# Shaping a minibinder against a cyanobacterial metal uptake regulator

The starting design is an 83-residue minibinder that lays its second and third helices against the Fe2+/Zn2+ uptake regulation protein of Nostocales. Every structure and outcome here is a computer prediction, with nothing measured at the bench.

The target sequence: MKKQASEIVQILKSKGLRVTPQRFAVYSNLLNRQDHPTAEQILISLNQDSPTSSQATIYSSLQALRDVGLVREVLLDEGVCRYDANIASHHHFRCNKCGSIEDIDWQQVEGISFKGLRSGLTVDNYELTVRGVCDSCQN

The starting binder: NNEEELSDEGIEKIREDVKKLIEITKKEKKKKPELEELLGAFLDEFKEMYVLASNAKKLSRKERRKLVRRYKKYKKGLKFVLQ

Predicted structure:
């Protein structure tokens, strides 16, 4: 389930990235979580015992990973950028009260029609953000 | 956190351990060509820490705290890489 260091290094190399401890650490962190963290949350997680990493280093690592398609940005709220190493298409649920984010598998959303699009368009993919109130917040 | 870690003796213990981590990293770098680039980067970090720890009396308390935290982070990272 968890990838070994050699597998992570091979993935980074396969995309043409120079393998540094910071890029390795950032990518490993994202591969081991599903909470769609902000850059600040990644920094906190990596520096829980030591504040030696900087925000600039985290952002440059994230930019490098994103540029080669290993990480994607998830823009669920205005002005808040979140990151995900799961680059396969999926949808999100966003709780309006607590801000929690849950992944929704692609196949869990059915019955969407693109018949209303003009005839010159080819649909390759779509992603939905479903907003509402989670069960924890309804009480 | 631990004032003992920031003492001259605490920093000397880090210097000694970093020296061992340097030798471990060199050995593993030769054994594992698929990790050569990553382990080379760890090696560079440990060499810098060794120099800093070797000049501990020239480090402020804040710089010593930063060195201790950096040492712990990279030691933990190396363990993960070598598992």
């Amino acid at each position: 389930m968890k990838k070994q260091a050699s597998e992570i290094v091979q993935i980074l190399k396969s995309k043409g990235l120079r393998v540094t401890p910071q890029r390795f650490a950032v990518y490993s962190n994202l591969l081991n979580r599903q909470d769609h963290p902000t850059a600040e949350q990644i920094l906190i997680s990596l520096n829980q015992d030591s504040p030696t990493s900087s925000q600039a280093t985290i952002y440059s690592s994230l930019q490098a990973l994103r540029d080669v398609g290993l990480v994607r940005e998830v823009l669920l709220d205005e002005g808040v950028c979140r990151y995900d190493a799961n680059i396969a298409s999926h949808h999100h649920f966003r709780c309006n009260k607590c801000g929690s984010i849950e992944d929704i598998d692609w196949q869990q959303v059915e019955g969407i029609s693109f018949k209303g699009l003009r005839s010159g368009l080819t649909v390759d993919n779509y992603e939905l953000t479903v907003r509402g109130v989670c069960d924890s917040c309804q009480n | 956190n631990n004032e003992e870690e920031l003492s001259d003796e605490g920093i000397e213990k880090i210097r000694e351990d970093v020296k061992k981590l340097i030798e471990i990293t060199k050995k593993e770098k030769k054994k594992k060509p698929e990790l050569e680039e990553l382990l080379g980067a760890f090696l560079d970090e440990f060499k810098e820490m060794y120099v800093l720890a070797s000049n501990a009396k020239k480090l402020s308390r804040k710089e010593r705290r930063k060195l201790v935290r950096r040492y712990k982070k990279y030691k933990k990272g190396l363990k993960f890489v070598l598992q």

The binder's L35, L38, F80 and V81 cover a largely nonpolar patch around the target's A5, V9, V19 and F24, and its E37 hydrogen-bonds to the backbone of V19. Binder residues A41, F42 and Y74 gather around the target's P21, while R69 and K73 reach the target loop from S50 to S53. Each candidate is compared with the parent, the best design up to that point.

## Helix 3 and the target's S50 loop

The binder's F42, in helix 2, rests on the target's P21. In helix 3, R69 lies against S50 and P51, with a backbone hydrogen bond to S50, and K73 hydrogen-bonds to S53. Were the binder to carry F to Y at position 42, R to Y at 69 and K to Y at 73, how would it fare?

Far better, by prediction, and this candidate becomes the parent. Y42 stays on the target's P21, and Y69 covers S50 and P51 with a backbone hydrogen bond to T52. Y73 hydrogen-bonds to Q22 and S53 while leaning on Q22 and T52. Tyrosine's broad ring and polar tip plausibly suit this polar surface, though the three substitutions cannot be credited separately here.

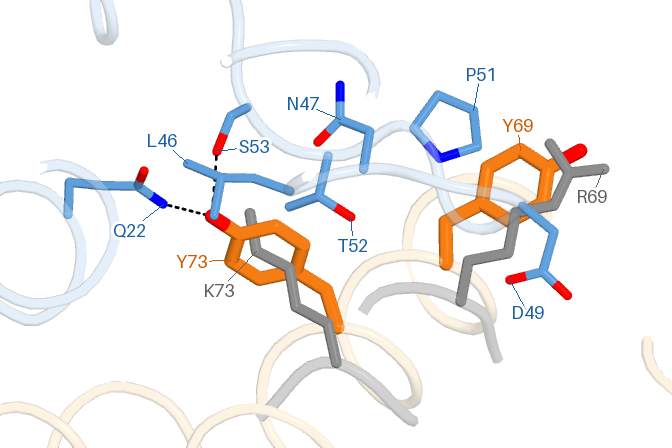
K to Y at 73 and R to Y at 69 near the target's Q22, P51, T52 and S53, with old side chains gray, new ones orange and target residues blue. These views use one predicted model apiece and draw its polar contacts as dashes; the text counts only contacts that most of the models share.

The parent's F80, in helix 3, touches the target's F24 and S28. Does F to K at position 80, with Y to F at 42 and Y to R at 69, make a better binder?

No, a much worse one is predicted. F42 still meets the target's P21, but R69 keeps only S50, K80 finds no lasting partner, and Y73 loses its bond to S53. Giving up aromatic cover in two places probably contributes.

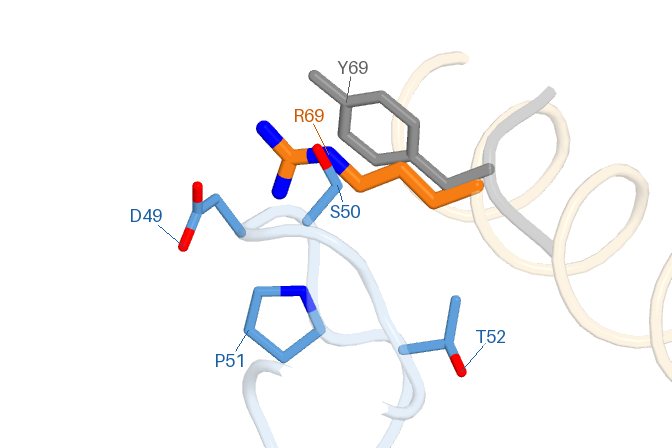
Y to R at 69 beside the target's D49, S50, P51 and T52.

The binder's R70, also in helix 3, only grazes the target's T52. Which way does R to N at position 70 shift affinity?

Sharply downward, in the model. N70 has no stable contact, Y69 leaves the target's S50, and Y73 loses T52 and S53. New contacts, including a salt bridge from binder E37 to target K13, do not compensate. R70 may help hold its neighbors in place.

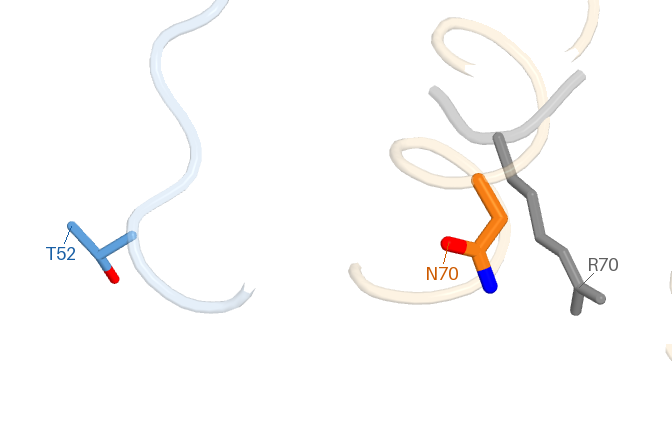
R to N at 70 near the target's T52.

## Around the target's P21

In helix 2, L38 nestles among the target's V9, V19, P21 and F24, while binder residues A41 and Y74 touch P21. Do L to V at position 38, A to Q at 41 and Y to L at 74 compromise binding?

Yes, predicted binding suffers badly, and no reliable placement emerges. Valine may fall short of the patch, or glutamine may crowd the proline, but the causes cannot be separated.

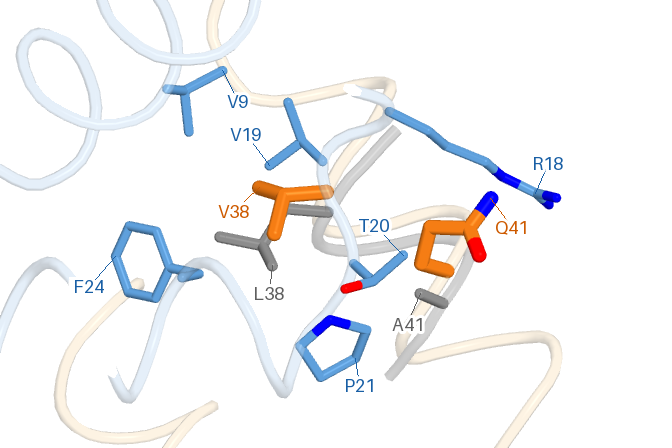
L to V at 38 and A to Q at 41 near the target's V9, V19, P21 and F24.

## Along helix 3 to the binder's tail

The parent's Y73 links the target's Q22 to T52 and S53. How would the binder fare with Y to K at position 73 alone?

Likely far worse than the parent. K73 lies along the target's N47, S50, P51 and T52 and bonds to the S50 backbone, but drops Q22 and S53. Binder Y74 picks up Q22, while Y69 leaves S50. This isolates the value of Y73, whose rigid ring seems to bridge helix and loop as flexible lysine cannot.

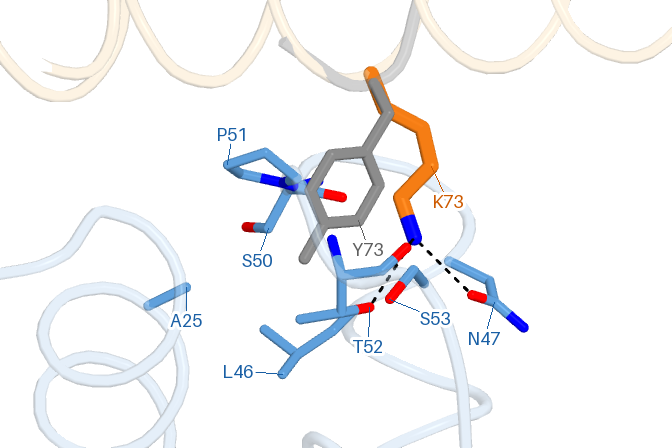
Y to K at 73 among the target's N47, S50, P51, T52 and S53.

Y69 and Y73 together cover the target's loop from S50 to S53. Does pairing Y to R at position 69 with Y to K at 73 improve the binder?

No, it is predicted to be worse. R69 merely brushes the target's T52, and K73 brushes T52 and S53, although Y74 again bonds to Q22. The decline is milder than with lysine alone, which the contacts do not explain.

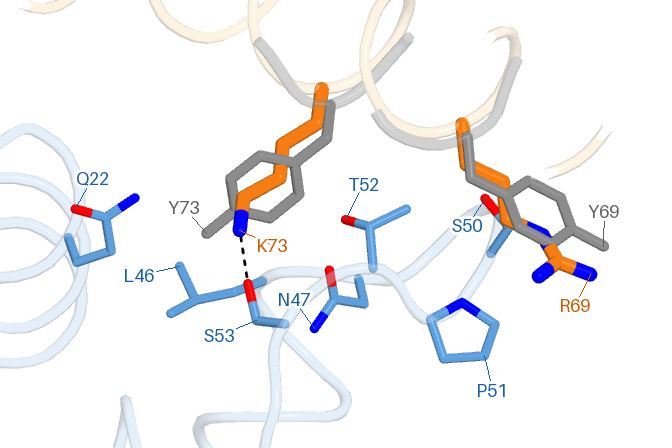
Y to K at 73 and Y to R at 69 near the target's Q22 and S50 to S53.

The binder ends in a loop at Q83, which skims the target's Q4. Where does Q to M at position 83 send affinity?

In neither direction; it is likely about unchanged, and the parent stays. M83 skims the target's K2 instead, and such a loose terminal contact probably counts for little.

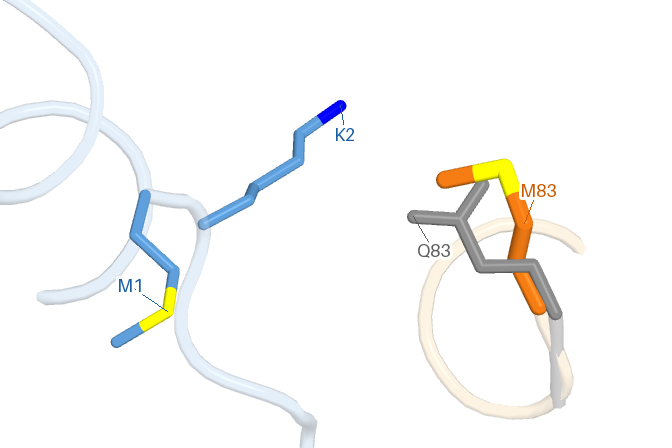
Q to M at 83 near the target's M1 and K2.

Glutamate can accept hydrogen bonds, and the parent's Y73 bonds to the target's Q22 and S53. Does Y to E at position 73 weaken binding?

Yes, severely, according to the prediction. E73 makes only glancing contact with the target's N47, T52 and S53, and Y69 comes off S50 and P51. A polar tip without the ring appears insufficient.

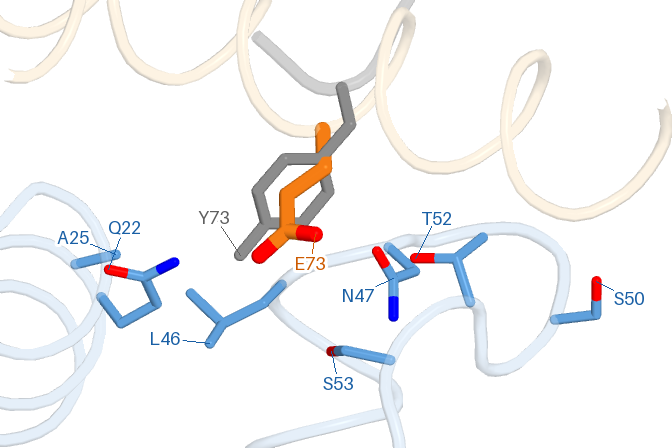
Y to E at 73 near the target's Q22, N47, T52 and S53.

## Both sides of the interface

In helix 2, E37 touches the target's V19 and bonds to its backbone, and Y42 meets P21; in helix 3, Y73 holds Q22 and S53. How would E to I at position 37, Y to L at 42 and Y to S at 73 fare together?

Likely much worse, with no trustworthy pose. Isoleucine's side chain cannot hydrogen-bond and serine lacks tyrosine's reach, so both sides may be weakened.

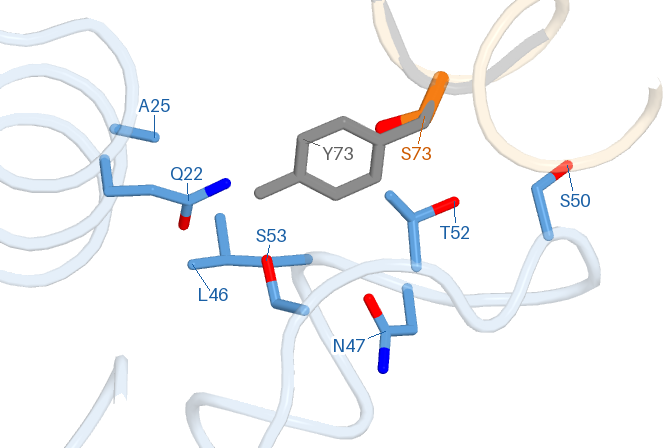
Y to S at 73, laid onto the parent's pose, near the target's Q22, T52 and S53.

L38 fills the target's nonpolar patch, Y74 touches P21, and K76 in helix 3 hydrogen-bonds to Q48. Do L to F at position 38, Y to L at 74 and K to R at 76 make a better binder?

No, the prediction is far worse, and the binder's position becomes uncertain. Phenylalanine could be too bulky for the patch, though either companion substitution could be responsible.

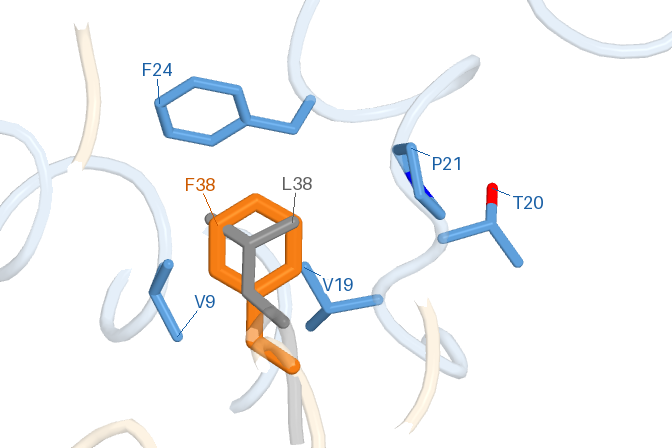
L to F at 38 near the target's V9, V19, P21 and F24.

Consider two conservative substitutions, L to M at position 38 on the nonpolar patch and Y to F at 73 beside the target's Q22 and S53. Which way does affinity move?

Steeply downward, by prediction, with no convincing complex. Phenylalanine lacks the hydroxyl for Y73's hydrogen bonds, and methionine is floppier than leucine. Either could matter.

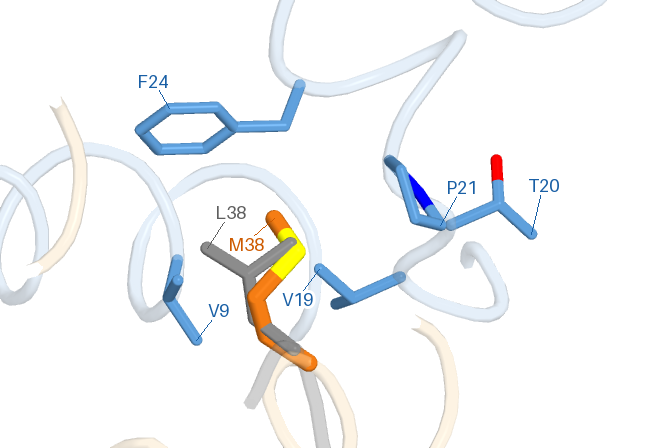
L to M at 38 near the target's V9, V19, P21 and F24.

The binder's loop residue E34 rests on the target's S6, L38 on the nonpolar patch, and F80 on F24 and S28. Do E to L at position 34, L to M at 38 and F to G at 80 compromise binding?

Yes, modelled binding falls a long way, and the binder finds no dependable seat. Glycine removes the ring that covers the target's F24 and may loosen helix 3, although its share of the loss is unknown.

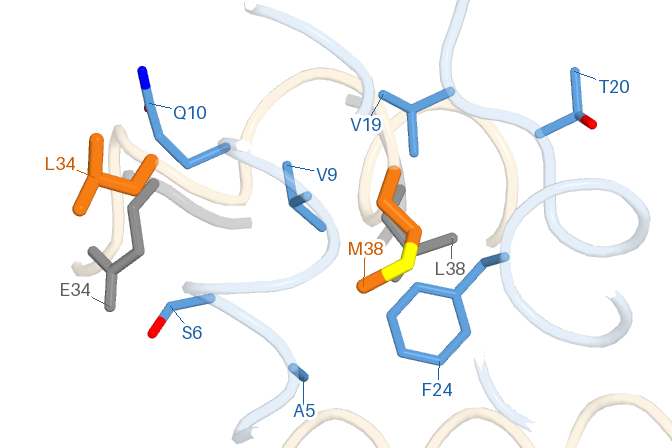
L to M at 38 and E to L at 34 near the target's S6, V9, V19 and F24.

Return to the binder's R70 and its faint touch on the target's T52. How would R to E at position 70 compare with the parent?

Likely far worse. E70 makes no sustained contact, and Y73 again loses the target's T52 and S53. Neutral asparagine did the same, so losing arginine seems a better explanation than gaining negative charge.

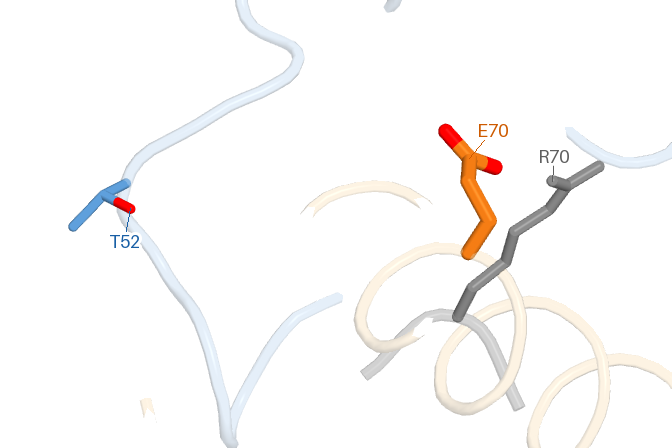
R to E at 70 near the target's T52.

A41 and Y74 flank the target's P21, and V81 in helix 3 touches F24. Do A to L at position 41, Y to F at 74 and V to E at 81 improve the binder?

No, it is expected to be much worse, and no pose can be trusted. Leucine may crowd the proline, while glutamate puts a charge against a nonpolar ring; neither effect is isolated.

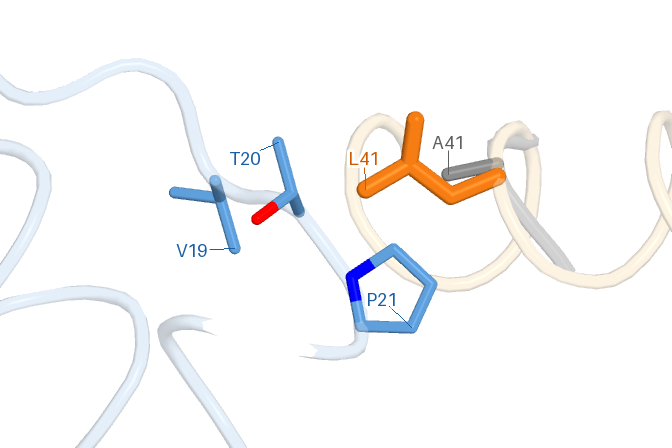
A to L at 41, laid onto the parent's pose, near the target's V19, T20 and P21.

## The rim and helix 2

The binder's K57 sits in a loop with no regular target contact, Y73 bridges the target's Q22 and S53, and V81 meets F24. Where do K to D at position 57, Y to K at 73 and V to I at 81 send affinity?

Far downward, the model suggests. D57 stays unengaged, K73 keeps only the bond to the target's S53, and I81 adds A5 while F80 loses S28. Lysine at 73 is costly by itself, making it the likeliest cause.

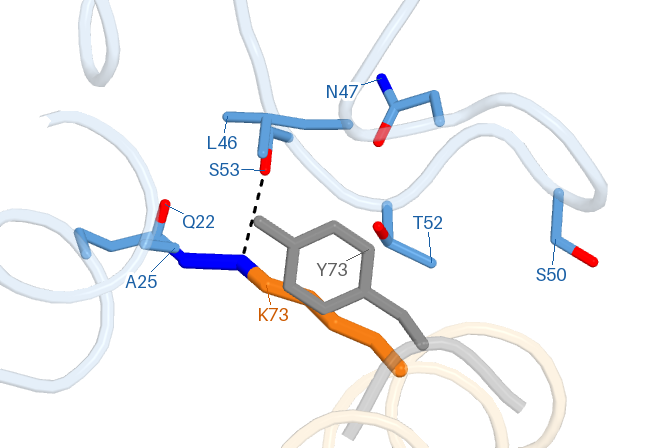
Y to K at 73 near the target's Q22, T52 and S53.

K26, in helix 1, has no settled contact with the target, and K72, in helix 3, just reaches the target's S50. Do K to E at position 26 and K to R at 72 hurt binding?

They don't; they are predicted to strengthen it, and this candidate becomes the parent. E26 remains out of contact, while R72 brushes the target's D49 and S50. Attraction between arginine and aspartate may help, but such light contacts explain little, and either substitution could be responsible.

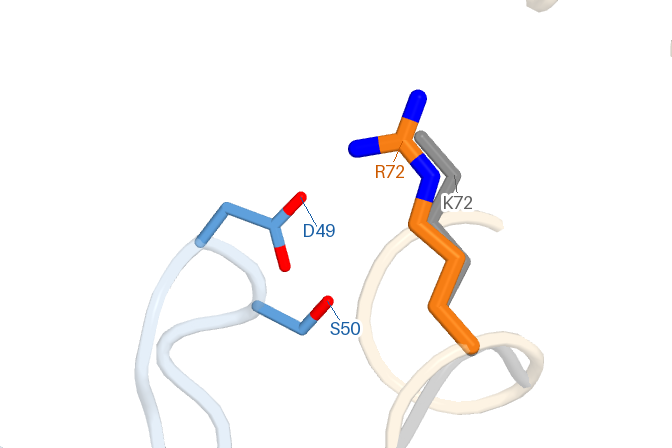
K to R at 72 near the target's D49 and S50.

A41, in helix 2, sets its methyl group against the target's P21. Were the binder to carry A to G at position 41, how would it fare?

Likely better than the parent, so the substitution is kept. G41 scarcely meets the target's P21, and E37 gains contact with R18, while E34 leaves S6 and Y74 leaves P21. Glycine usually costs helix stability, but here it may let the helix settle closer. That fits the poor showing of candidates with glutamine or leucine here, though both carried other substitutions.

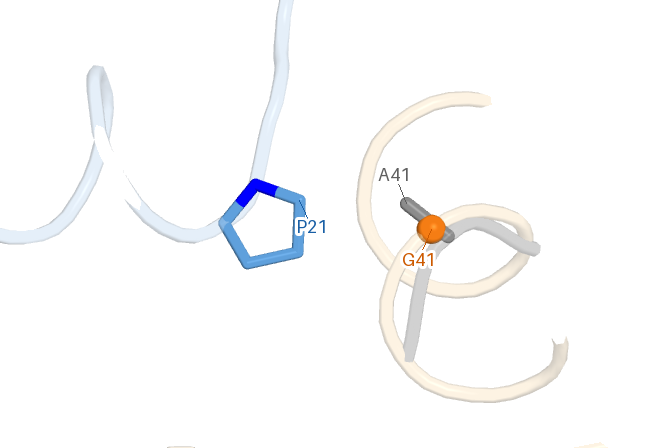
A to G at 41 beside the target's P21.

## What this target asks of a binder

That last candidate is the best overall, predicted to bind far better than the start, with a confidently modelled interface. It carries E26, G41, Y42, Y69, R72 and Y73.

The final binder: NNEEELSDEGIEKIREDVKKLIEITEKEKKKKPELEELLGGYLDEFKEMYVLASNAKKLSRKERRKLVYRYRYYKKGLKFVLQ

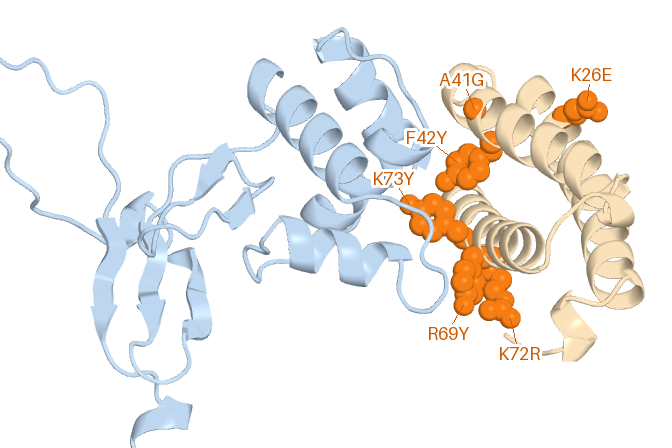
The whole final complex, with the target pale blue, the binder pale orange and side chains that differ from the start as orange spheres.

The predictions most clearly favor tyrosine at binder position 73, where a ring and a hydroxyl join the target's Q22 to S53 and lie against L46, N47 and T52. They also favor keeping arginine at 70, despite its slight contact. Binder Y69 covers the target's S50 and P51, with Y74 bonding to Q22 and K76 to Q48. The support for Y42, Y69, E26 and R72 comes only from combined substitutions.

Across the interface, the modelled complex relies on nonpolar binder residues L35, L38, F80 and V81 over the target's A5, V9, V19 and F24, with E37 bonding to the V19 backbone. Beside the target's P21, the predictions favor glycine at binder position 41.

They argue against lysine or glutamate at 73 and asparagine or glutamate at 70. More tentatively, since these substitutions never came alone, they discourage replacing L38 or F80, enlarging position 41, or placing a charge against the target's F24.